Minibinder design against a Bacillota helix-turn-helix domain protein

The binder covers a largely hydrophobic surface on a helix-turn-helix domain protein from Bacillota, where isoleucines and phenylalanines from neighbouring helices lie beside a loop with exposed backbone. The 80-residue minibinder meets this surface with the end of its second helix, its third helix and the loop between them. All structures and binding outcomes here are computed predictions, and none was measured experimentally.

Target sequence: MPNINKLKGKIVEKGRNVEDLAKAIGVNKSTLYRKFRNDGENISIKEAIQIINELNLSIEEANAIFFNHFVAYNAKKIKMRN

Starting binder sequence: SEEEEEEVEELSDKEIKKLLKKLEKLVKKLEKEKDKKKKKEIKKEMKKIIKKLKNQPVGHPVIHISPPMLQAILMIQKNQ

Folding the sequences together gives this model.
Amino acid sequence: MPNINKLKGKIVEKGRNVEDLAKAIGVNKSTLYRKFRNDGENISIKEAIQIINELNLSIEEANAIFFNHFVAYNAKKIKMRN
Amino acid sequence: SEEEEEEVEELSDKEIKKLLKKLEKLVKKLEKEKDKKKKKEIKKEMKKIIKKLKNQPVGHPVIHISPPMLQAILMIQKNQ
């Protein structure tokens, strides 16, 4: 499950919104809004890459936002070592 | 006849795991490779795999993209 709330926070932090992001990456605004409303599960890897590049997210930010379900599993083990 | 080219949800879990495993091996191979020409070949292979995976949803339960793999994907897609 991607962390859609963290993504929304980064969008606002960068002075952006879902509408201008959708325009910038060339996707339909209503489709992107719907994906955000549905916890971002159906955001494609292609769209995630485009969003990462558009918002200039760090690797850590991007991983935590889009690939959290796998990282969360390993993060519990990594958290023991940190 | 024309075939449906909607492969986003058509890849099996096994196929996705195989592609990710192959991509991981290529990332490690790229890190070790010093020859610029061989690096370009490795990057070309990685790009083919990424193209097959790009339409899969990020929430897919078997998609496991580590930070090093994500870094490599972004580098390949930027092509800068």

Each variant is built on the best design so far, initially the starting binder, and compared with it. Mutations always refer to the binder.

1. K54D + L70P + L74F. Binder Lys54 makes backbone hydrogen bonds with target Ile45 and Lys46. In the third helix, Leu70 rests on target Ala62, Asn63 and Phe67, and Leu74 on target Ile49 and Ile52. Predicted affinity is lower, and the variant is dropped. The binder shifts: Asp54 keeps its bonds, Pro70 loses target Ala62, and Phe74 leaves target Ile49 and reaches toward Leu57 and Ile59. Proline may distort the helix while the larger ring displaces it, but their effects cannot be separated.

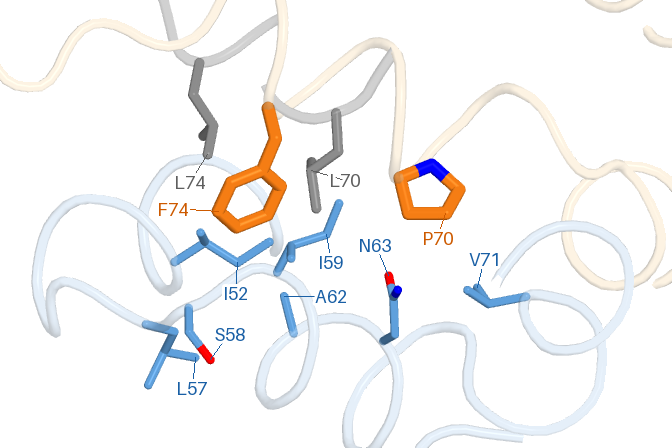
L70P and L74F near target Ile52, Ile59, Ala62 and Asn63, with old side chains gray, new ones orange and target residues blue. The close-ups each come from a single predicted structure, whose polar contacts are dashed; the text follows the consensus of the predictions, so the two can differ.

2. L74V. This mutation shortens the leucine lying against target Ile49 and Ile52. Predicted affinity is about the same, so leucine stays. Val74 keeps target Ile52 and trades Ile49 for Ile59, suggesting that one hydrophobic contact can replace another here.

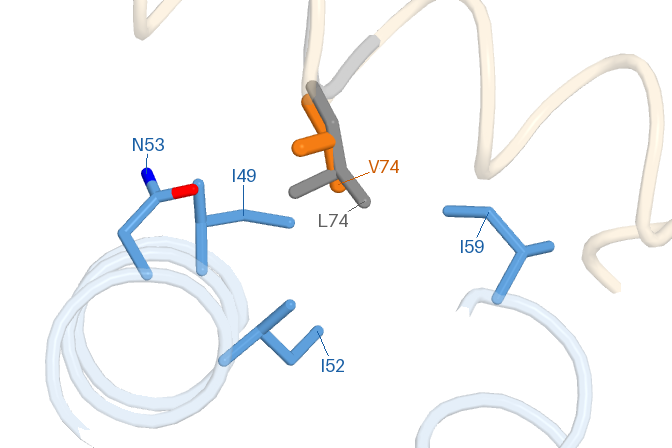
L74V with target Ile49, Ile52, Asn53 and Ile59.

3. I63N + I73M + K78E. Binder Ile63 touches target Ile45 and hydrogen-bonds through its backbone to His69, while binder Ile73 meets target Ile49 and binder Lys78 grazes target Asn53. The result is a large predicted loss. The binder can no longer be placed reliably. Putting polar asparagine on a hydrophobic surface is a plausible cause, though the other mutations may contribute.

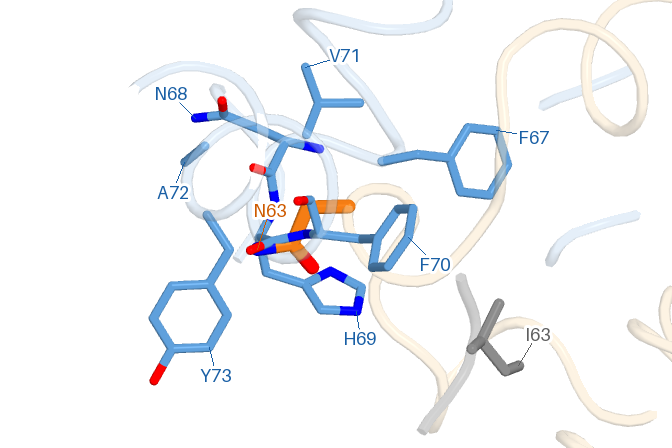
I63N laid onto the earlier design's pose, near target Phe67, His69 and Phe70.

4. L53V + V58R + K78S. Binder Val58, in the loop, nestles among target Pro2, Ile43, Ile45, Phe66 and Phe67 and pairs its backbone with that of Ile43. Binder Leu53 and Lys78 only brush target Ile45 and Asn53, respectively. The modelled interaction gets much weaker. The binder moves, Val53 remains marginal, and neither Arg58 nor Ser78 holds a lasting contact. The hydrophobic pocket probably cannot house a long, charged arginine.

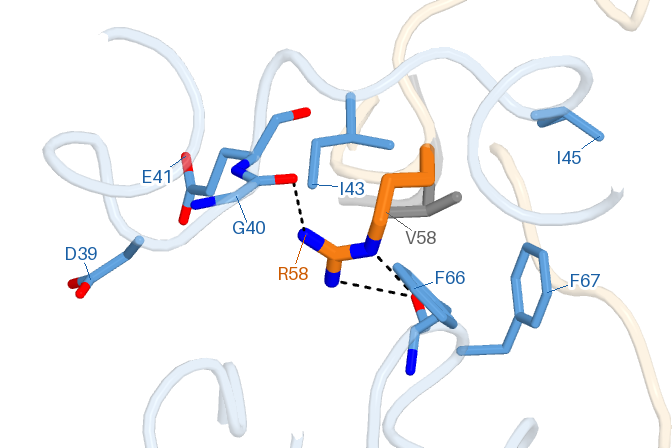
V58R with target Glu41, Ile43, Ile45, Phe66 and Phe67.

5. Q71M. The original glutamine, on the third helix, leans on target Ile59. The modelled interaction is essentially unchanged, and the mutation is not kept. Methionine touches the same residue, so its greater hydrophobicity apparently adds little.

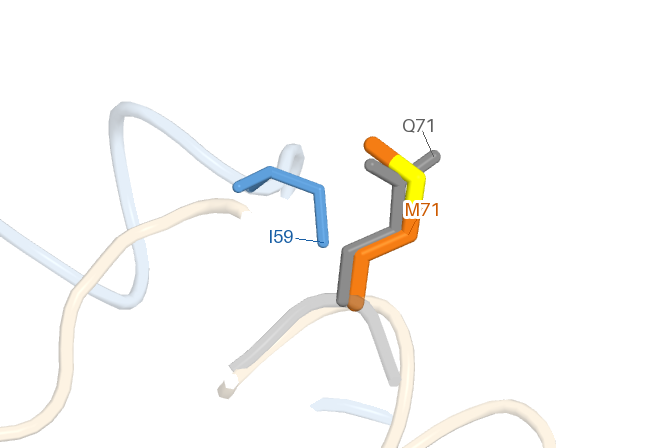
Q71M beside target Ile59.

6. P57R + I63R + L70F. The binder's loop residues Pro57 and Ile63 contact target Asn42 and Ile45, respectively, and its Leu70 sits against target Ala62, Asn63 and Phe67. Predicted affinity is far lower. No dependable binding geometry emerges. The loop may suffer from losing proline's rigidity and isoleucine's packing, and phenylalanine may be too bulky for the leucine's place.

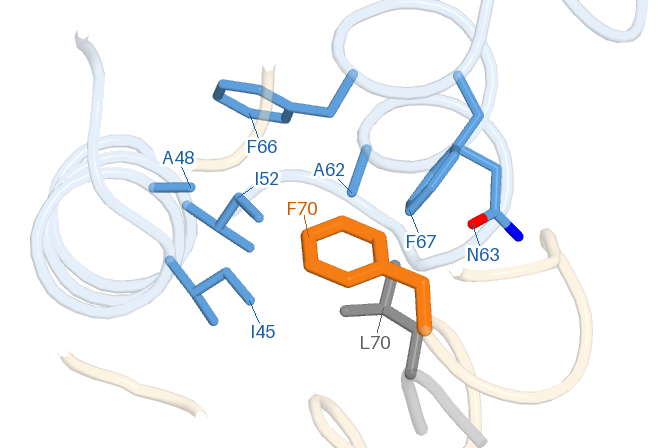
L70F among target Ala62, Asn63, Phe66 and Phe67.

7. V58F + I65N + I73K. Binder Val58 occupies the hydrophobic pocket, Ile65 touches target Phe67, and Ile73 covers target Ile49. A large predicted loss follows, with the binder's position left uncertain. Crowding of the pocket could be responsible, as could the replacement of both isoleucines by side chains that prefer water.

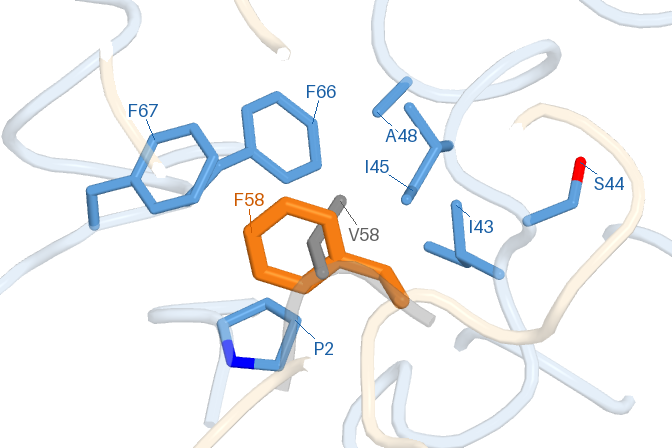
V58F with target Pro2, Ile43, Ile45, Phe66 and Phe67.

8. K43M + V58I + Q77D. Binder Lys43, in the second helix, has no stable target contact, Val58 sits in the pocket, and Gln77 lies against target Ile49. The modelled interaction gets stronger, and this becomes the best design so far. Ile58 preserves valine's contacts and backbone bond, and its extra carbon may fill the pocket more fully. Asp77 still touches target Ile49 and adds a hydrogen bond to Asn53. Binder Met43 stays out of the interface, while His64 gains contact with target His69. Better filling and the new bond are both plausible reasons, but neither is tested alone.

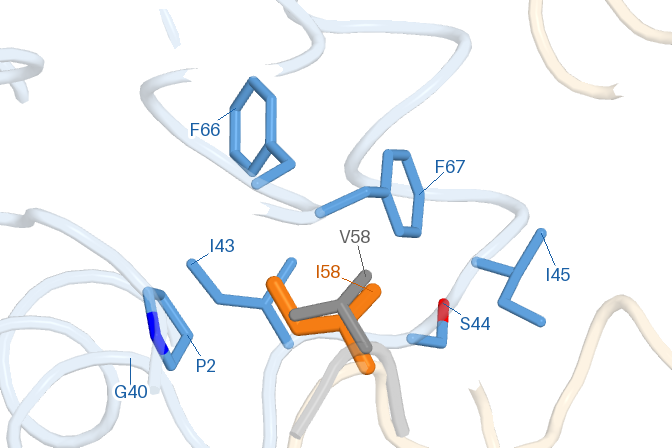
V58I surrounded by target Pro2, Ile43, Ile45, Phe66 and Phe67.

9. I58P + I65R + S66N. In the binder's loop, Ile58 fills the pocket, Ile65 rests on target Phe67, and Ser66 skims target Asn63. Predicted affinity falls sharply, and the model finds no convincing placement. Proline lacks the amide hydrogen used in backbone pairing and arginine brings charge to a nonpolar contact, so either could unsettle the loop.

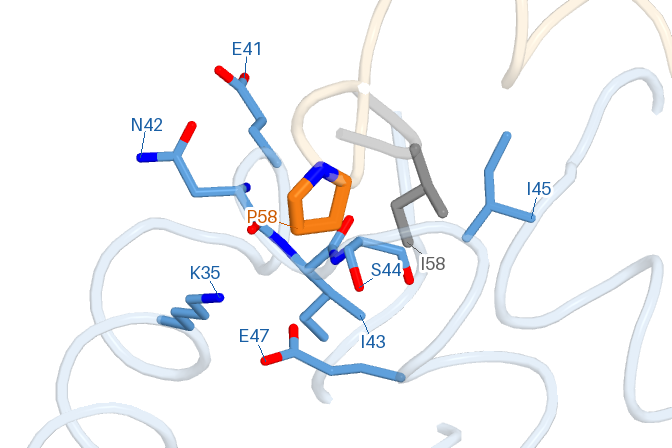
I58P laid onto the earlier design's pose, near target Asn42, Ile43, Ser44 and Ile45.

10. Q56W + P57R + I58W. These consecutive binder residues follow the target's exposed backbone: Gln56 bonds to target Ile45, Pro57 touches target Asn42, and Ile58 bonds to target Ile43 while filling the pocket. The modelled interaction becomes far weaker. There is no trustworthy pose to interpret, but tryptophan is probably too large for a pocket that accepts valine and isoleucine. The neighbouring mutations may add to the loss.

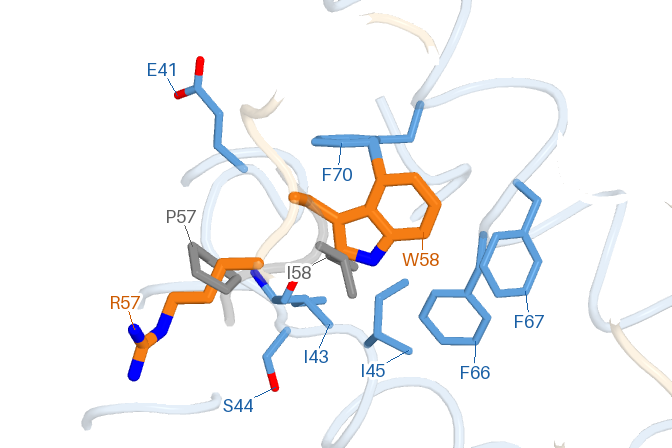
I58W and P57R with target Glu41, Ile43, Ile45, Phe66 and Phe67.

11. I58P. Only the pocket isoleucine, with its backbone bond to target Ile43, is replaced. This alone brings a large predicted loss. Pro58 touches just target Ile43 and Ser44, giving up the hydrogen bond and the rest of the pocket. Binder Lys54 also loses its bond to target Ile45, and binder Pro57 leaves target Asn42. Position 58 thus appears to anchor the surrounding stretch through both side chain and backbone.

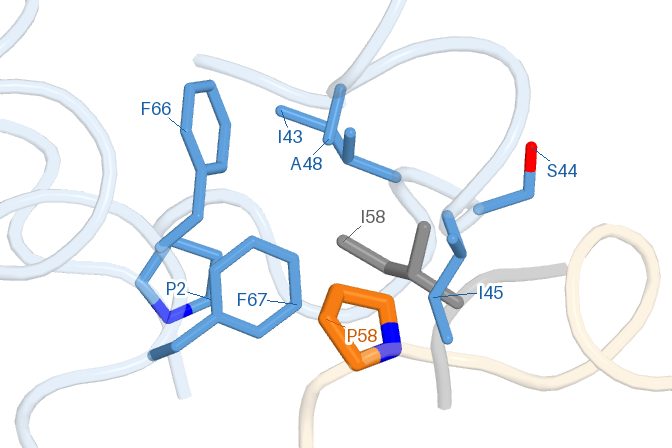
I58P with target Ile43, Ser44, Ile45, Phe66 and Phe67.

12. L53V + L70H + Q71V. Binder Leu53 lightly contacts target Ile45, Leu70 lies on target Ala62, Asn63 and Phe67, and Gln71 meets target Ile59. Predicted affinity is much lower, and the bound arrangement is unresolved. Polar histidine may fit poorly in the leucine's mostly nonpolar site, and valine at 71 is less suited to a helix. Every variant replacing Leu70 fares worse, though always with other mutations present.

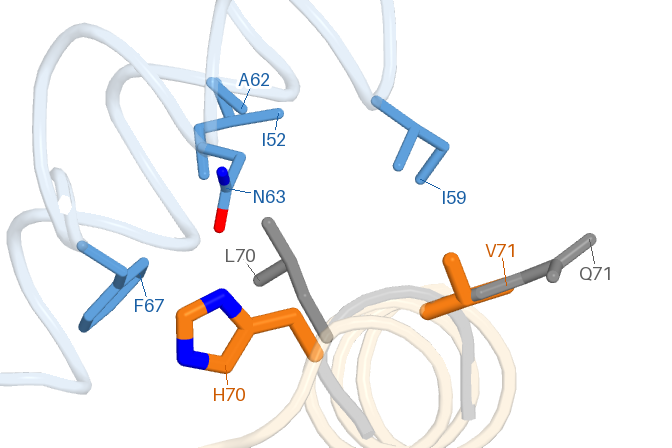
L70H and Q71V laid onto the earlier design's pose, near target Ile59, Ala62, Asn63 and Phe67.

13. Q56Y. The loop glutamine holds target Ile45 through a backbone hydrogen bond. The mutation gives a predicted gain and is carried forward. Tyr56 keeps that bond, and binder Ile65 gains contact with target Ile45. The ring has no clear target partner of its own, so the contacts do not fully explain the gain, although it might help the loop settle.

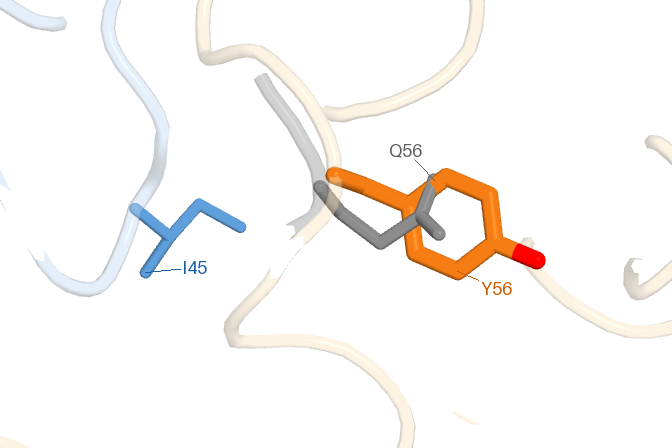
Q56Y beside target Ile45.

14. Q71W. A large aromatic residue replaces the glutamine against target Ile59. Predicted affinity hardly moves, and glutamine is retained. Trp71 only grazes target Ile59, and binder Pro67 loses contact with target Asn63. Together with Q71M, this suggests a tolerant position where hydrophobic bulk earns little.

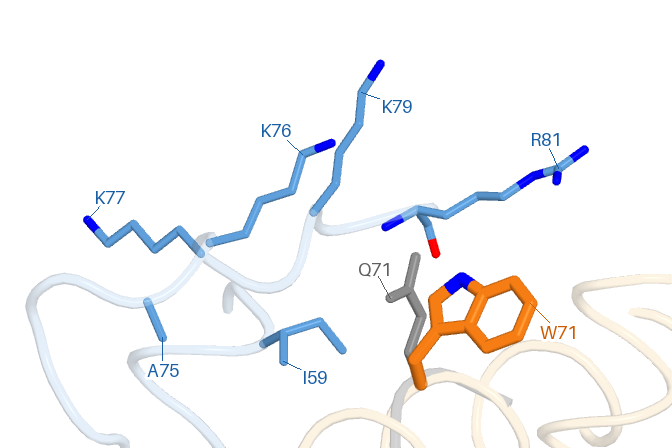
Q71W with target Ile59, Ala75, Lys76 and Lys79.

15. H64E. The binder's loop histidine sits against target His69. There is no clear predicted gain or loss, so the best design so far stands. Glu64 keeps that contact, and the backbone of binder Ile65 forms a hydrogen bond to target Asn63. The histidine ring seems dispensable, and an added bond need not improve the prediction.

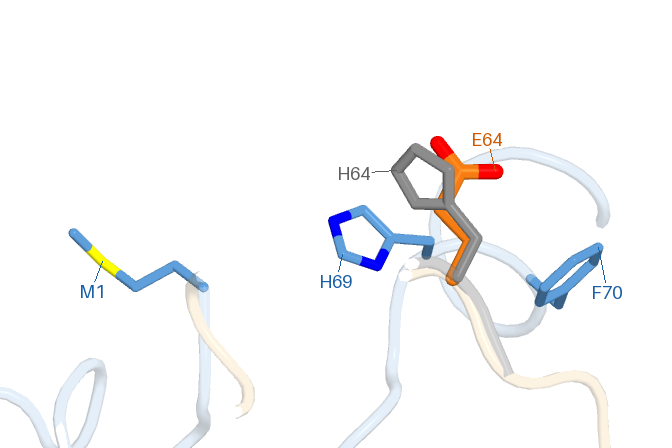
H64E with target Met1, His69 and Phe70.

16. E10N + K54E + S66N. Binder Glu10 has no persistent target contact, Lys54 lies against target Lys46 and bonds to the backbone there and at Ile45, and Ser66 brushes target Asn63. Predicted affinity is higher, and all three mutations are kept. Glu54 preserves the lysine's contacts, while neither new asparagine engages the target steadily. A negative charge beside target Lys46 plausibly replaces repulsion with attraction, but K54E is not isolated. The similar K54D was part of a predicted loss in variant 1, where the third-helix mutations may have masked any benefit.

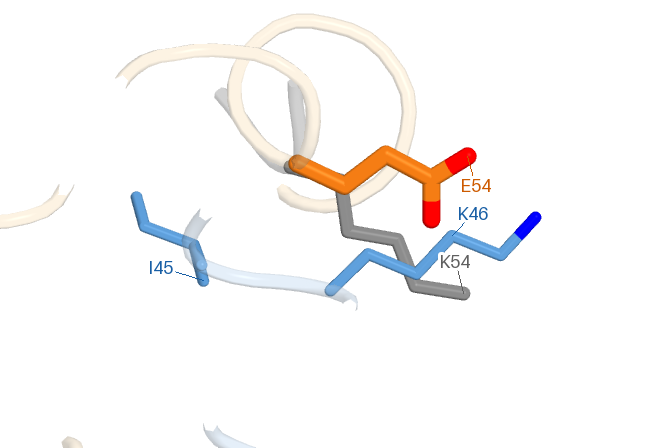
K54E beside target Ile45 and Lys46.

Variant 16 is the best design overall. It carries E10N + K43M + K54E + Q56Y + V58I + S66N + Q77D, its interface is modelled with confidence, and its predicted affinity is far higher than that of the starting binder.

Final binder sequence: SEEEEEEVENLSDKEIKKLLKKLEKLVKKLEKEKDKKKKKEIMKEMKKIIKKLENYPIGHPVIHINPPMLQAILMIDKNQ

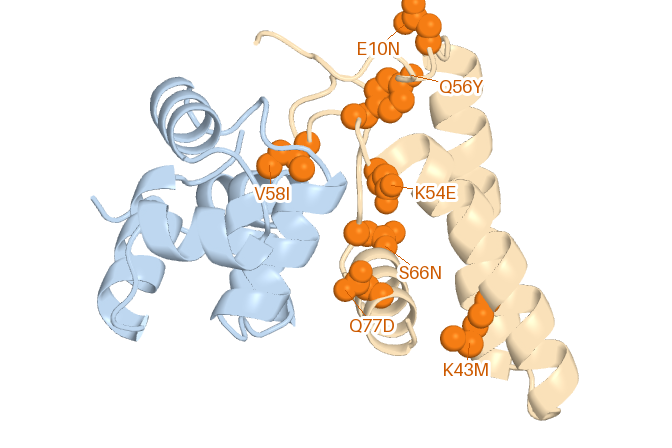
The whole final complex, with the target pale blue, the binder pale orange and side chains that differ from the start as orange spheres.

Against this target, the predictions favor a binder whose backbone at positions 54, 56, 58 and 59 pairs with the target stretch from Glu41 to Lys46. Binder position 58 needs a branched aliphatic side chain, isoleucine or valine, for the pocket. Binder Ile63, Ile65, Leu70, Ile73 and leucine or valine at 74 cover the adjoining hydrophobic surface. Tyrosine at 56 gives a predicted gain by itself, whereas Glu54 near target Lys46 and Asp77 near target Asn53 are supported only in combination with other mutations. Binder positions 64 and 71 tolerate the replacements tried.

The predictions argue most directly against proline at 58. With less certainty, because these mutations came in groups, they also disfavor charged or aromatic residues at 58, proline or aromatic rings at 70, and polar or charged residues at 63, 65 and 73.